A minibinder against a phage-associated protein from Neisseria gonorrhoeae

The starting design is a 93-residue minibinder that lays two helices against the target's N-terminal helix, runs a long loop across its surface and pairs a strand with its β-sheet. All structures and binding outcomes here come from prediction rather than experiment.

Target sequence: MKNAVYAHQIETDLYDGCYISTTTDKEIAKKFATSSGIENGYIYVLNRDLFGQYSIFEYEVEHPENPDEKEVTIRAEDCGCIPEEVIIAKELIEIN

Starting design: SLYEKILKFKELVESEDDVEELKELVKLVEKLIEMLERKRERQARQLPQNIPPNSNVDYEDPNFVIAYGQFFTPSFKLLEEMLEILYRKLRAQ

Modelled complex:
């Protein structure tokens, strides 16, 4: 019983559908990519001018609980790959 | 964070000795490994892997937003360690 509750909380974090979280702030993105220094990660810089051309939808939280995170949620129309044409850069973020 | 939640779950696995709970935990941990593998695969499908680095990015450009992804290596390691503990305890029965 107690073990199932702990597992369920983790399952909830793993279930995100087709949505991709972004931010306008590089340092916030690096913090999230590394889980605040726990693991290596990546960031991808995306050109939002091209989102309409490539059917990528943006969703901003109307009343964010933490506006300092500057969150923008995106989704490709058919849950597909973000096209390379939209991607300006990818950067490996290493802890250490 | 995901890692910290898994670490707390590992503490429960380490303290559990009841055979029926251990059997349930094996199923739960195997499911979590599968779900994390699917998340890693979904991330790889949504965000192309072969983008060269670019050090000339203007991060103040208002037209840019920044997505992020993880390798999940420490989280996988914790889950696999939990399975090893569980199988060791079940064999000792």
């Amino acid at each position: 019983m107690k073990n199932a509750v702990y597992a369920h909380q983790i399952e909830t974090d793993l279930y995100d559908g087709c949505y991709i979280s972004t931010t306008t702030d590089k340092e916030i993105a690096k913090k999230f990519a590394t889980s605040s220094g726990i693991e290596n990660g990546y960031i991808y810089v995306l050109n939002r001018d091209l989102f309409g051309q490539y059917s990528i939808f943006e969703y901003e939280v109307e009343h964010p609980e933490n506006p300092d995170e500057k969150e923008v949620t995106i989704r490709a129309e058919d849950c597909g790959c973000i096209p390379e044409e939209v991607i300006i850069a990818k950067e490996l973020i290493e802890i250490n | 964070s995901l890692y910290e939640k898994i670490l707390k779950f590992k503490e429960l696995v380490e303290s559990e000795d009841d055979v029926e709970e251990l059997k349930e935990l094996v199923k739960l941990v195997e499911k979590l490994i599968e779900m994390l593998e699917r998340k890693r695969e979904r991330q790889a499908r949504q965000l192309p892997q072969n983008i060269p680095p670019n050090s000339n990015v203007d991060y103040e450009d208002p037209n840019f937003v920044i997505a992020y992804g993880q390798f999940f290596t420490p989280s996988f390691k914790l889950l696999e360690e939990m399975l090893e503990i569980l199988y060791r305890k079940l064999r000792a029965q």

The binder's helices cover target residues Asn3 to Asp16, its loop passes target Ile82 to Glu91, and its strand, residues 64 to 69, hydrogen-bonds to the backbone of target Thr23, Tyr42, Tyr44 and Leu46. Every mutation is in the binder. Each variant is built on and compared with the baseline, the best design so far.

The first variant is Met35→Lys/Lys39→Gln/Val57→Arg/Phe72→Asn. On the second helix, Met35 touches target Glu11 and Leu14, and Lys39 touches Leu14 and pairs with Asp16. In the loops, Val57 rests on target Val45 and the Phe72 backbone bonds to Glu39. Predicted affinity falls. Lys35 gains a salt bridge to target Glu11 and Asn72 keeps the backbone bond, but Gln39 forms no salt bridge and Arg57 leaves Val45. These losses may outweigh the new charge pair.

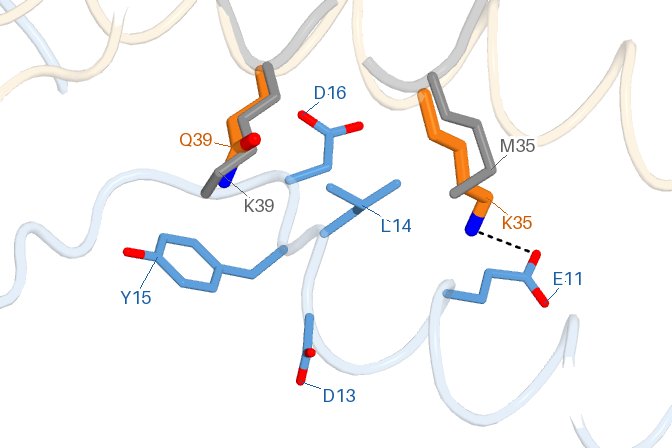
Met35→Lys and Lys39→Gln near target Glu11, Leu14 and Asp16, with old side chains in gray, new ones in orange and target residues in blue. Here and below, any dashes link polar atoms that lie close in one sampled model; the discussion ignores those that don't recur across predictions.

Ile51→Glu alters a loop residue that lies against target Glu84, Ile87, Ala89 and Lys90. The calculation disfavors it. Glu51 only grazes Lys90, and binder Gln49 and Asn54 lose their hydrogen bonds to the target. A carboxylate probably suits this partly nonpolar patch poorly, especially beside target Glu84.

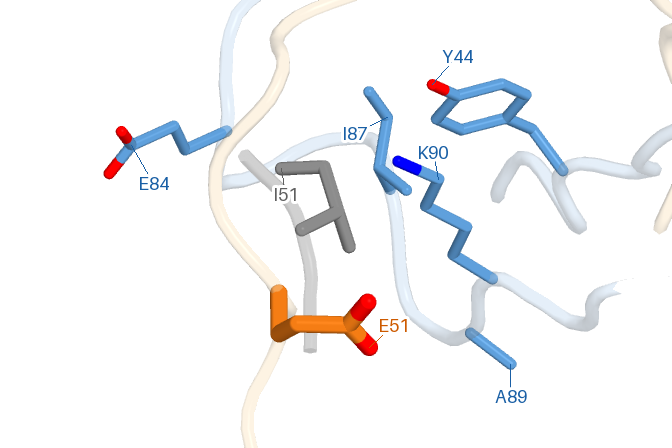
Ile51→Glu with target Glu84, Ile87, Ala89 and Lys90.

Ile51→Val/Tyr59→Glu/Phe64→Leu/Gln70→Arg revisits that position along with others. Tyr59 touches target Lys26 and Val45 and bonds to Glu91, Phe64 covers Val45, Asn47 and Ile88, and Gln70 bonds to Ser35 and the Phe32 backbone. The predicted effect is negative. Val51 retains most of its patch, but Glu59 has no stable partner, Leu64 reaches only Val45, and Arg70 lacks the glutamine's hydrogen bonds. The cost may be shared among these losses.

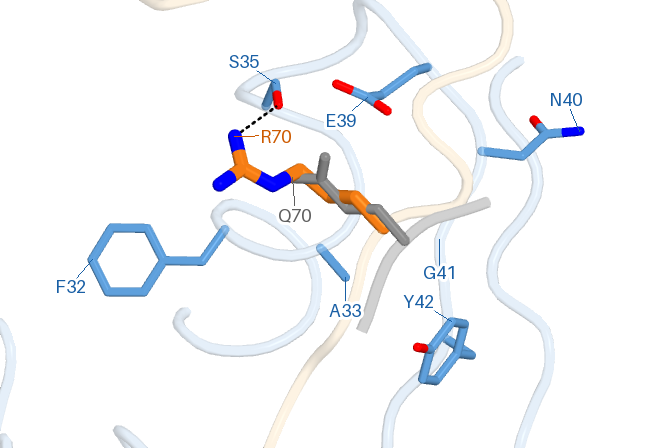
Gln70→Arg with target Phe32, Ala33, Ser35 and Glu39.

Arg42→Lys changes a second-helix residue that forms a salt bridge with target Asp16 and bonds to the Leu14 backbone. Predicted affinity is essentially unchanged, and the baseline stays. Lys42 keeps the salt bridge and bonds to the backbone of target Gly17 instead, suggesting that either positive side chain serves.

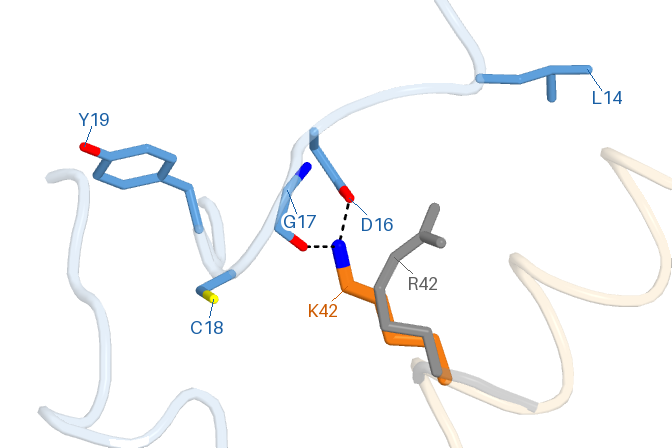
Arg42→Lys with target Leu14, Asp16 and Gly17.

Gly69→Val adds a side chain at the end of the strand, where glycine pairs with the backbone of target Tyr42. Predicted affinity rises, and this becomes the baseline. Val69 preserves the pairing and adds contact with target Tyr44, while binder Thr73 gains a bond to target Glu39. Valine probably helps both by covering the aromatic ring and by preferring a strand conformation.

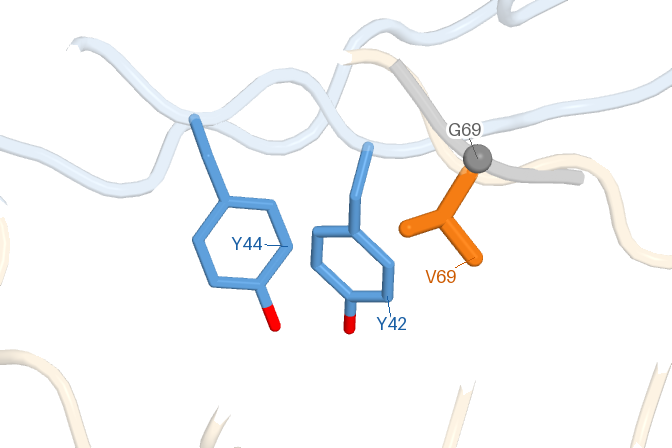
Gly69→Val with target Tyr42 and Tyr44.

At the start of the long loop, Leu47→Phe replaces a residue nestled against target Tyr44 and Ile82. The calculation favors the change, which is carried forward. Phe47 keeps both partners and also reaches target Ile20, so the larger ring appears to fill this hydrophobic site more completely.

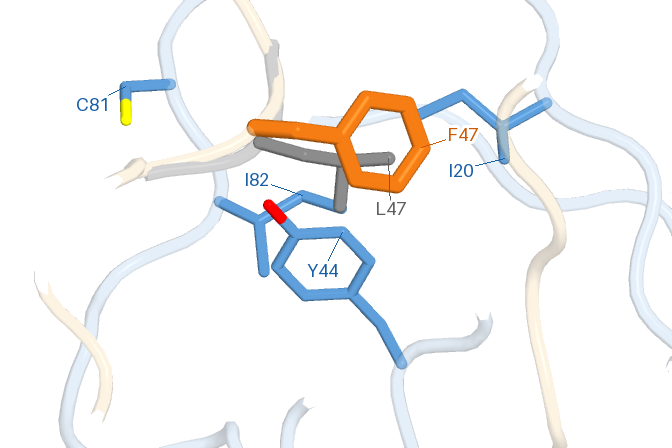
Leu47→Phe with target Ile20, Tyr44 and Ile82.

Glu21→Ile/Gln46→Ile/Asn63→Tyr/Phe71→Asn spans much of the interface. Glu21, Gln46 and Asn63 hydrogen-bond to target Asn3, the Cys18 backbone and Asp49, respectively, and Phe71 lies on target Asn40 and Tyr42. Predicted affinity falls sharply. Those hydrogen bonds disappear, although Ile46 and Tyr63 keep their backbone pairings, and Asn71 touches only target Glu39. Losing polar anchors together with an aromatic contact is a plausible cause, but no mutation is isolated.

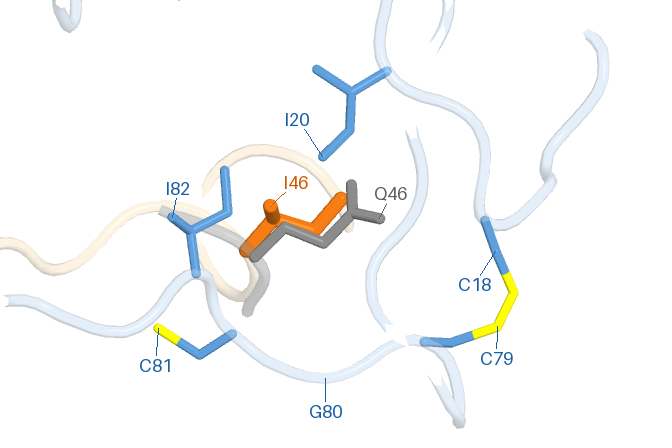
Gln46→Ile with target Cys18, Ile20 and Ile82.

Tyr68→His concerns a strand residue touching target Ser21, Ala29, Phe32 and Ala33. The predicted effect is neutral, and the mutation is set aside. His68 retains only Phe32 and Ala33, which suggests that a smaller ring is enough here.

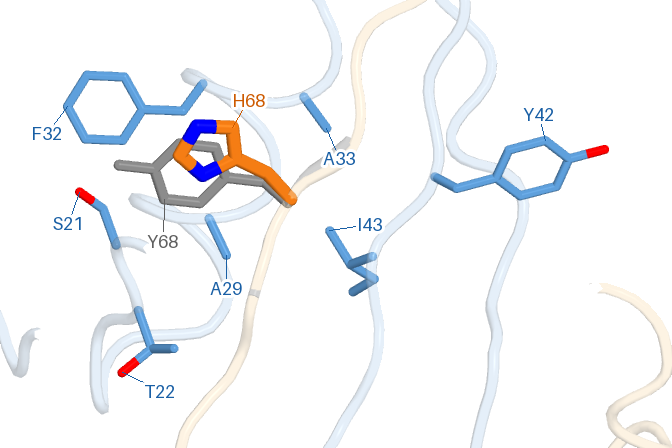
Tyr68→His with target Ser21, Ala29, Phe32 and Ala33.

In Tyr3→Phe/Glu21→Ala/Glu24→Ala/Asn63→Gln, the original Tyr3 touches target Ile38, Glu21 bonds to Asn3, Glu24 has no regular partner, and Asn63 bonds to Asp49 and the Arg48 backbone. The calculation shows no preference, so the baseline stands. Phe3 still meets Ile38, neither alanine engages the target, and Gln63 keeps the backbone pairing while bonding to target Asn47. The Glu21 hydrogen bond therefore seems dispensable.

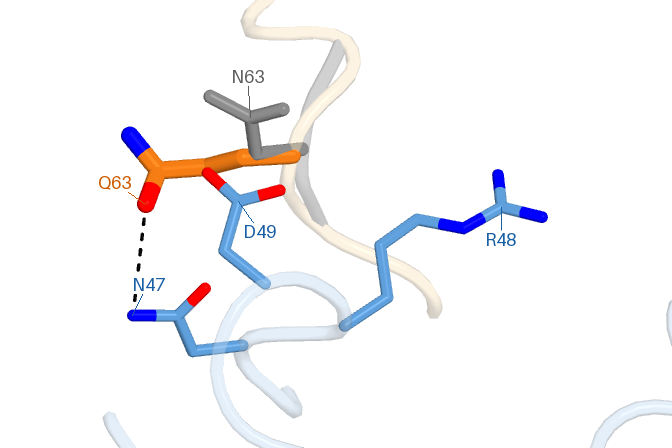
Asn63→Gln with target Asn47, Arg48 and Asp49.

Leu12→Tyr enlarges a first-helix residue that touches target Tyr6. Predicted affinity holds level, and leucine stays. Tyr12 also reaches target Lys2 and Asn3, but contacts near the end of that helix may be too exposed to add much.

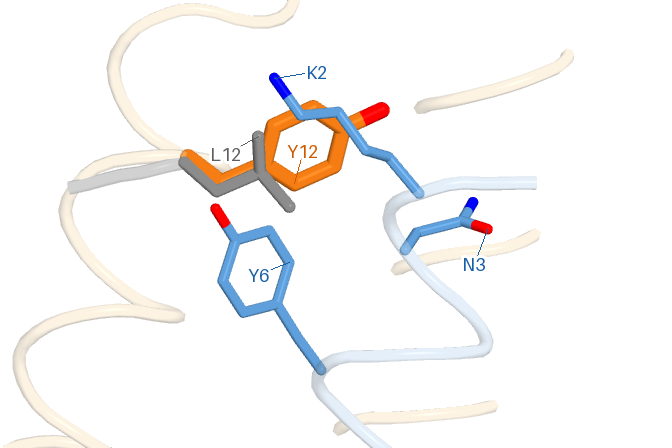
Leu12→Tyr with target Lys2, Asn3 and Tyr6.

Asn56→Pro affects a loop residue with no persistent target contact. The predicted effect is negative. Pro56 makes none either, yet binder Phe47 loses target Ile82, Pro48 loses its backbone bond to Tyr44, and Ile51 loses Ala89. Proline's restricted backbone may reshape the loop and displace these residues.

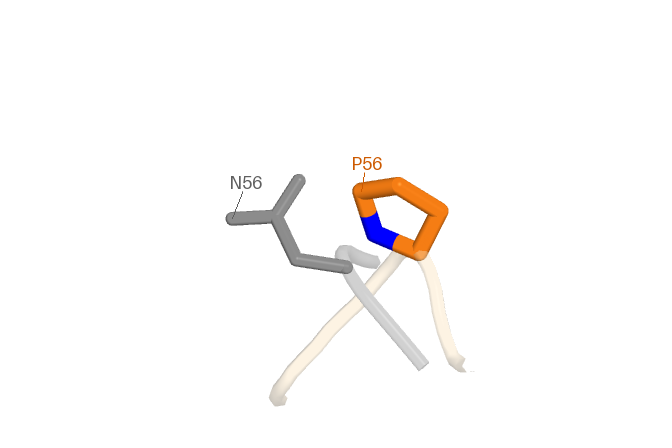
Asn56→Pro, with no target residue close enough to be drawn.

Next comes Arg42→Glu/Tyr59→Leu/Val65→Thr/Phe71→Tyr. Arg42 pairs with target Asp16, Tyr59 bonds to Glu91, Val65 sits among Thr22, Leu46, Arg48, Phe51 and Val72, and Phe71 covers Asn40 and Tyr42. The calculation strongly disfavors this variant. Glu42 puts a negative charge near target Asp16, Leu59 cannot bond to Glu91, and Tyr71 barely reaches its site. Thr65 gains bonds to target Thr22 and Thr23 but loses Val72. Charge repulsion is a likely contributor, though its share is unknown.

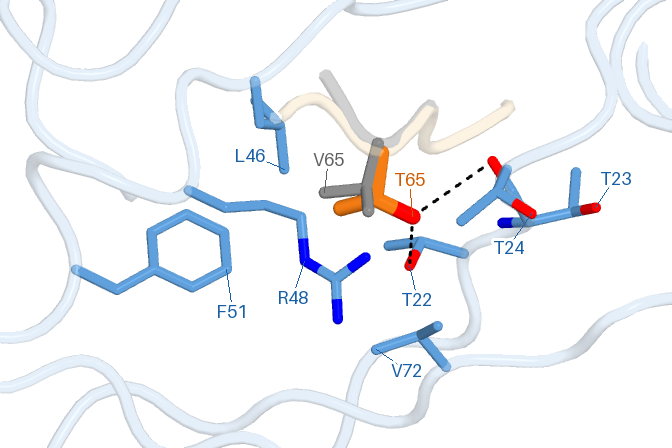
Val65→Thr with target Thr22, Thr23, Leu46, Phe51 and Val72.

Lys5→Met/Leu25→Phe/Arg42→Trp/Pro53→Gly replaces the salt-bridge partners of target Asp13 and Asp16, Lys5 and Arg42. Leu25 touches target Asn3, and Pro53 skims Lys90. The predicted effect is strongly negative. Met5 touches target Ile10 and Asp13, and Trp42 lies against Cys18 and Ile20, while Phe25 and Gly53 keep the old contacts. Binder Gln46 also loses its bond to target Cys18. Nonpolar contact apparently fails to replace the salt bridges, and glycine may loosen the loop.

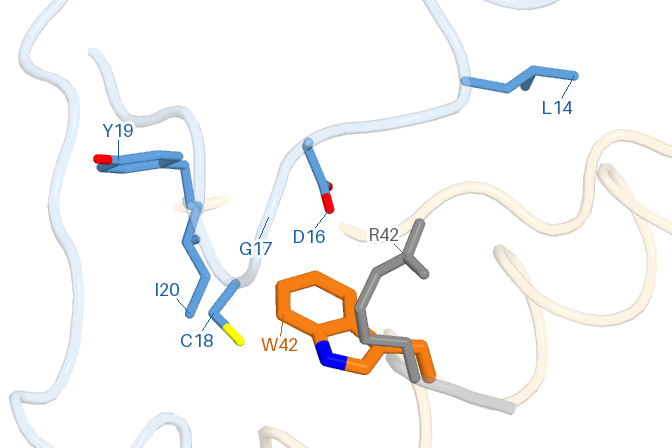
Arg42→Trp with target Asp16, Cys18 and Ile20.

Lys39→Ala/Arg42→Lys/Pro62→Trp/Pro74→Glu changes both partners of target Asp16, along with Pro62, which brushes target Arg48, and Pro74, which touches Ile38 and Glu39. Predicted affinity stays about the same, and nothing is adopted. Ala39 gives up its salt bridge, but Lys42 maintains one. Trp62 gains target Asn47 and Ile88, and Glu74 adds a backbone bond to Glu39. A positive charge at binder position 42 may suffice, or the gains may offset the loss.

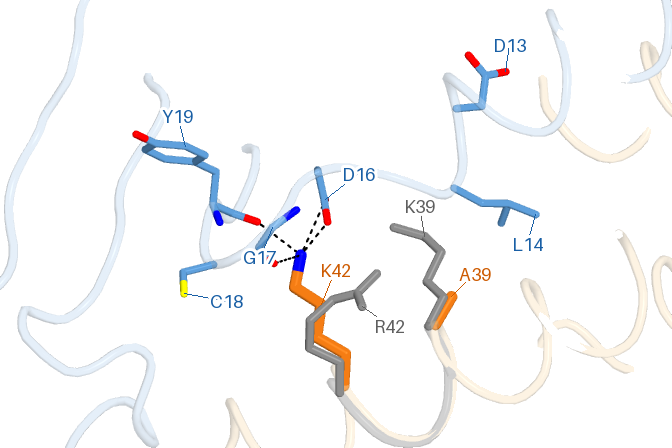
Arg42→Lys and Lys39→Ala with target Leu14, Asp16 and Gly17.

Phe9→Trp alters the first-helix ring that rests on target Tyr6, Ala7 and Ile10. The predicted effect is negligible, leaving the baseline in place. Trp9 keeps these contacts and hydrogen-bonds to target Asn3, a bond that may gain little over bonding to water.

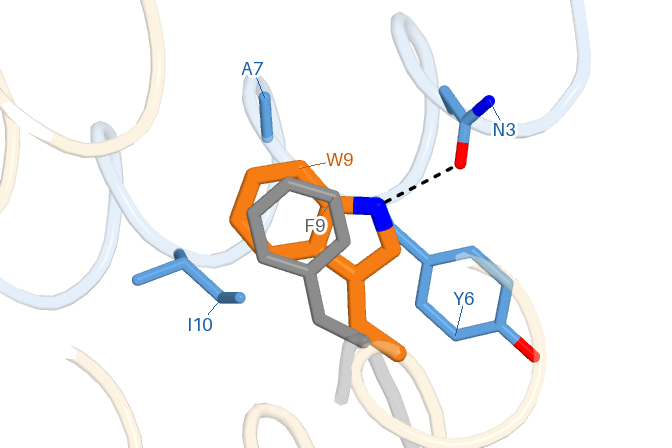
Phe9→Trp with target Asn3, Tyr6, Ala7 and Ile10.

Phe64→Val shrinks the strand residue covering target Val45, Asn47 and Ile88. It is neither favored nor disfavored by the calculation and is not kept. Val64 touches only Val45, so the ring seems optional. The similar trimming by Leu64 may therefore not explain that earlier variant's predicted decline.

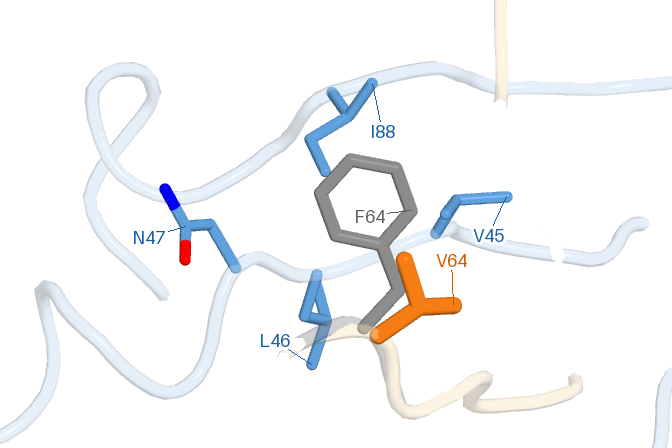
Phe64→Val with target Val45, Asn47 and Ile88.

Lys8→Ala/Phe9→Trp/Tyr68→His/Pro74→Ala involves Lys8, which has no lasting target contact, the rings facing target Ile10 and Phe32, and Pro74 beside target Ile38 and Glu39. Predicted affinity rises, and the whole set enters the baseline. Trp9 and His68 repeat the contacts they made singly, Ala8 just reaches target Tyr6, and the Ala74 backbone bonds to Glu39. Binder Leu2 and Lys5 also gain target Ile10. Since Trp9 and His68 were each neutral alone, the gain may come from the alanines or from the combination; the contacts do not settle which.

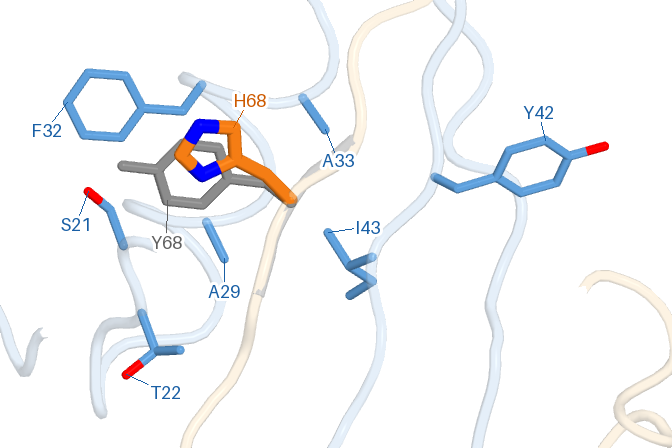
Tyr68→His with target Ser21, Ala29, Phe32 and Ala33.

Met35→Ile changes the second-helix residue lying on target Glu11 and Leu14. Predicted affinity does not shift appreciably, and methionine is retained. Ile35 makes the same contacts, suggesting that either nonpolar side chain fits.

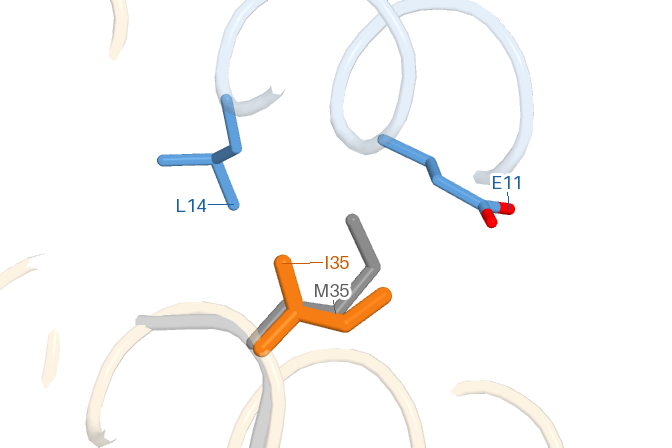
Met35→Ile with target Glu11 and Leu14.

The best design overall carries Lys8→Ala/Phe9→Trp/Leu47→Phe/Tyr68→His/Gly69→Val/Pro74→Ala. The calculation strongly favors it over the start, and its interface is predicted with confidence.

Final design: SLYEKILAWKELVESEDDVEELKELVKLVEKLIEMLERKRERQARQFPQNIPPNSNVDYEDPNFVIAHVQFFTASFKLLEEMLEILYRKLRAQ

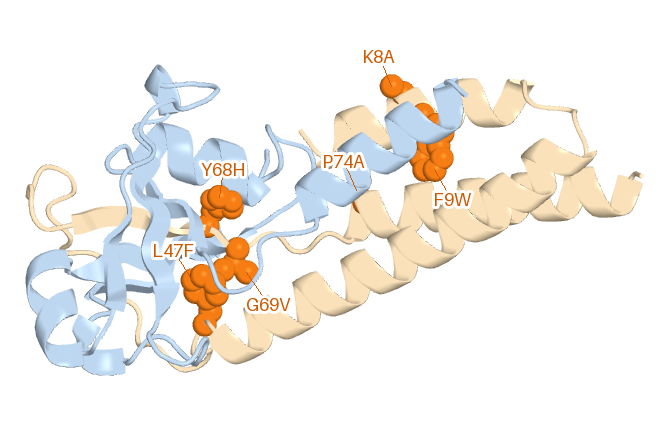
The whole final complex, with the target in pale blue, the binder in pale orange and side chains that differ from the start as orange spheres.

Against this target, the predictions favor a binder that preserves the strand pairing and adds hydrophobic cover around target Tyr44. The clearest gains come from valine at binder position 69 and phenylalanine at 47, the latter also reaching target Ile20 and Ile82. Binder position 51 suits a nonpolar side chain, and the target helix at Ala7, Ile10 and Leu14 is served by an aromatic residue at binder position 9 and aliphatic ones at 32 and 35. Target Asp16 appears to want arginine or lysine at binder position 42. Binder Lys5, Gln46, Tyr59, Val65, Gln70 and Phe71 are worth keeping, although they were changed only in combinations. Binder positions 12, 64 and 68 tolerate some change in size.

The predictions argue against glutamate at binder position 51, proline at 56 and, less directly, an acidic or bulky neutral residue at 42. They give little reward for extra contacts at the interface edge alone, and favor filling the hydrophobic site beside the strand while keeping the loop's shape and the charge pairs intact.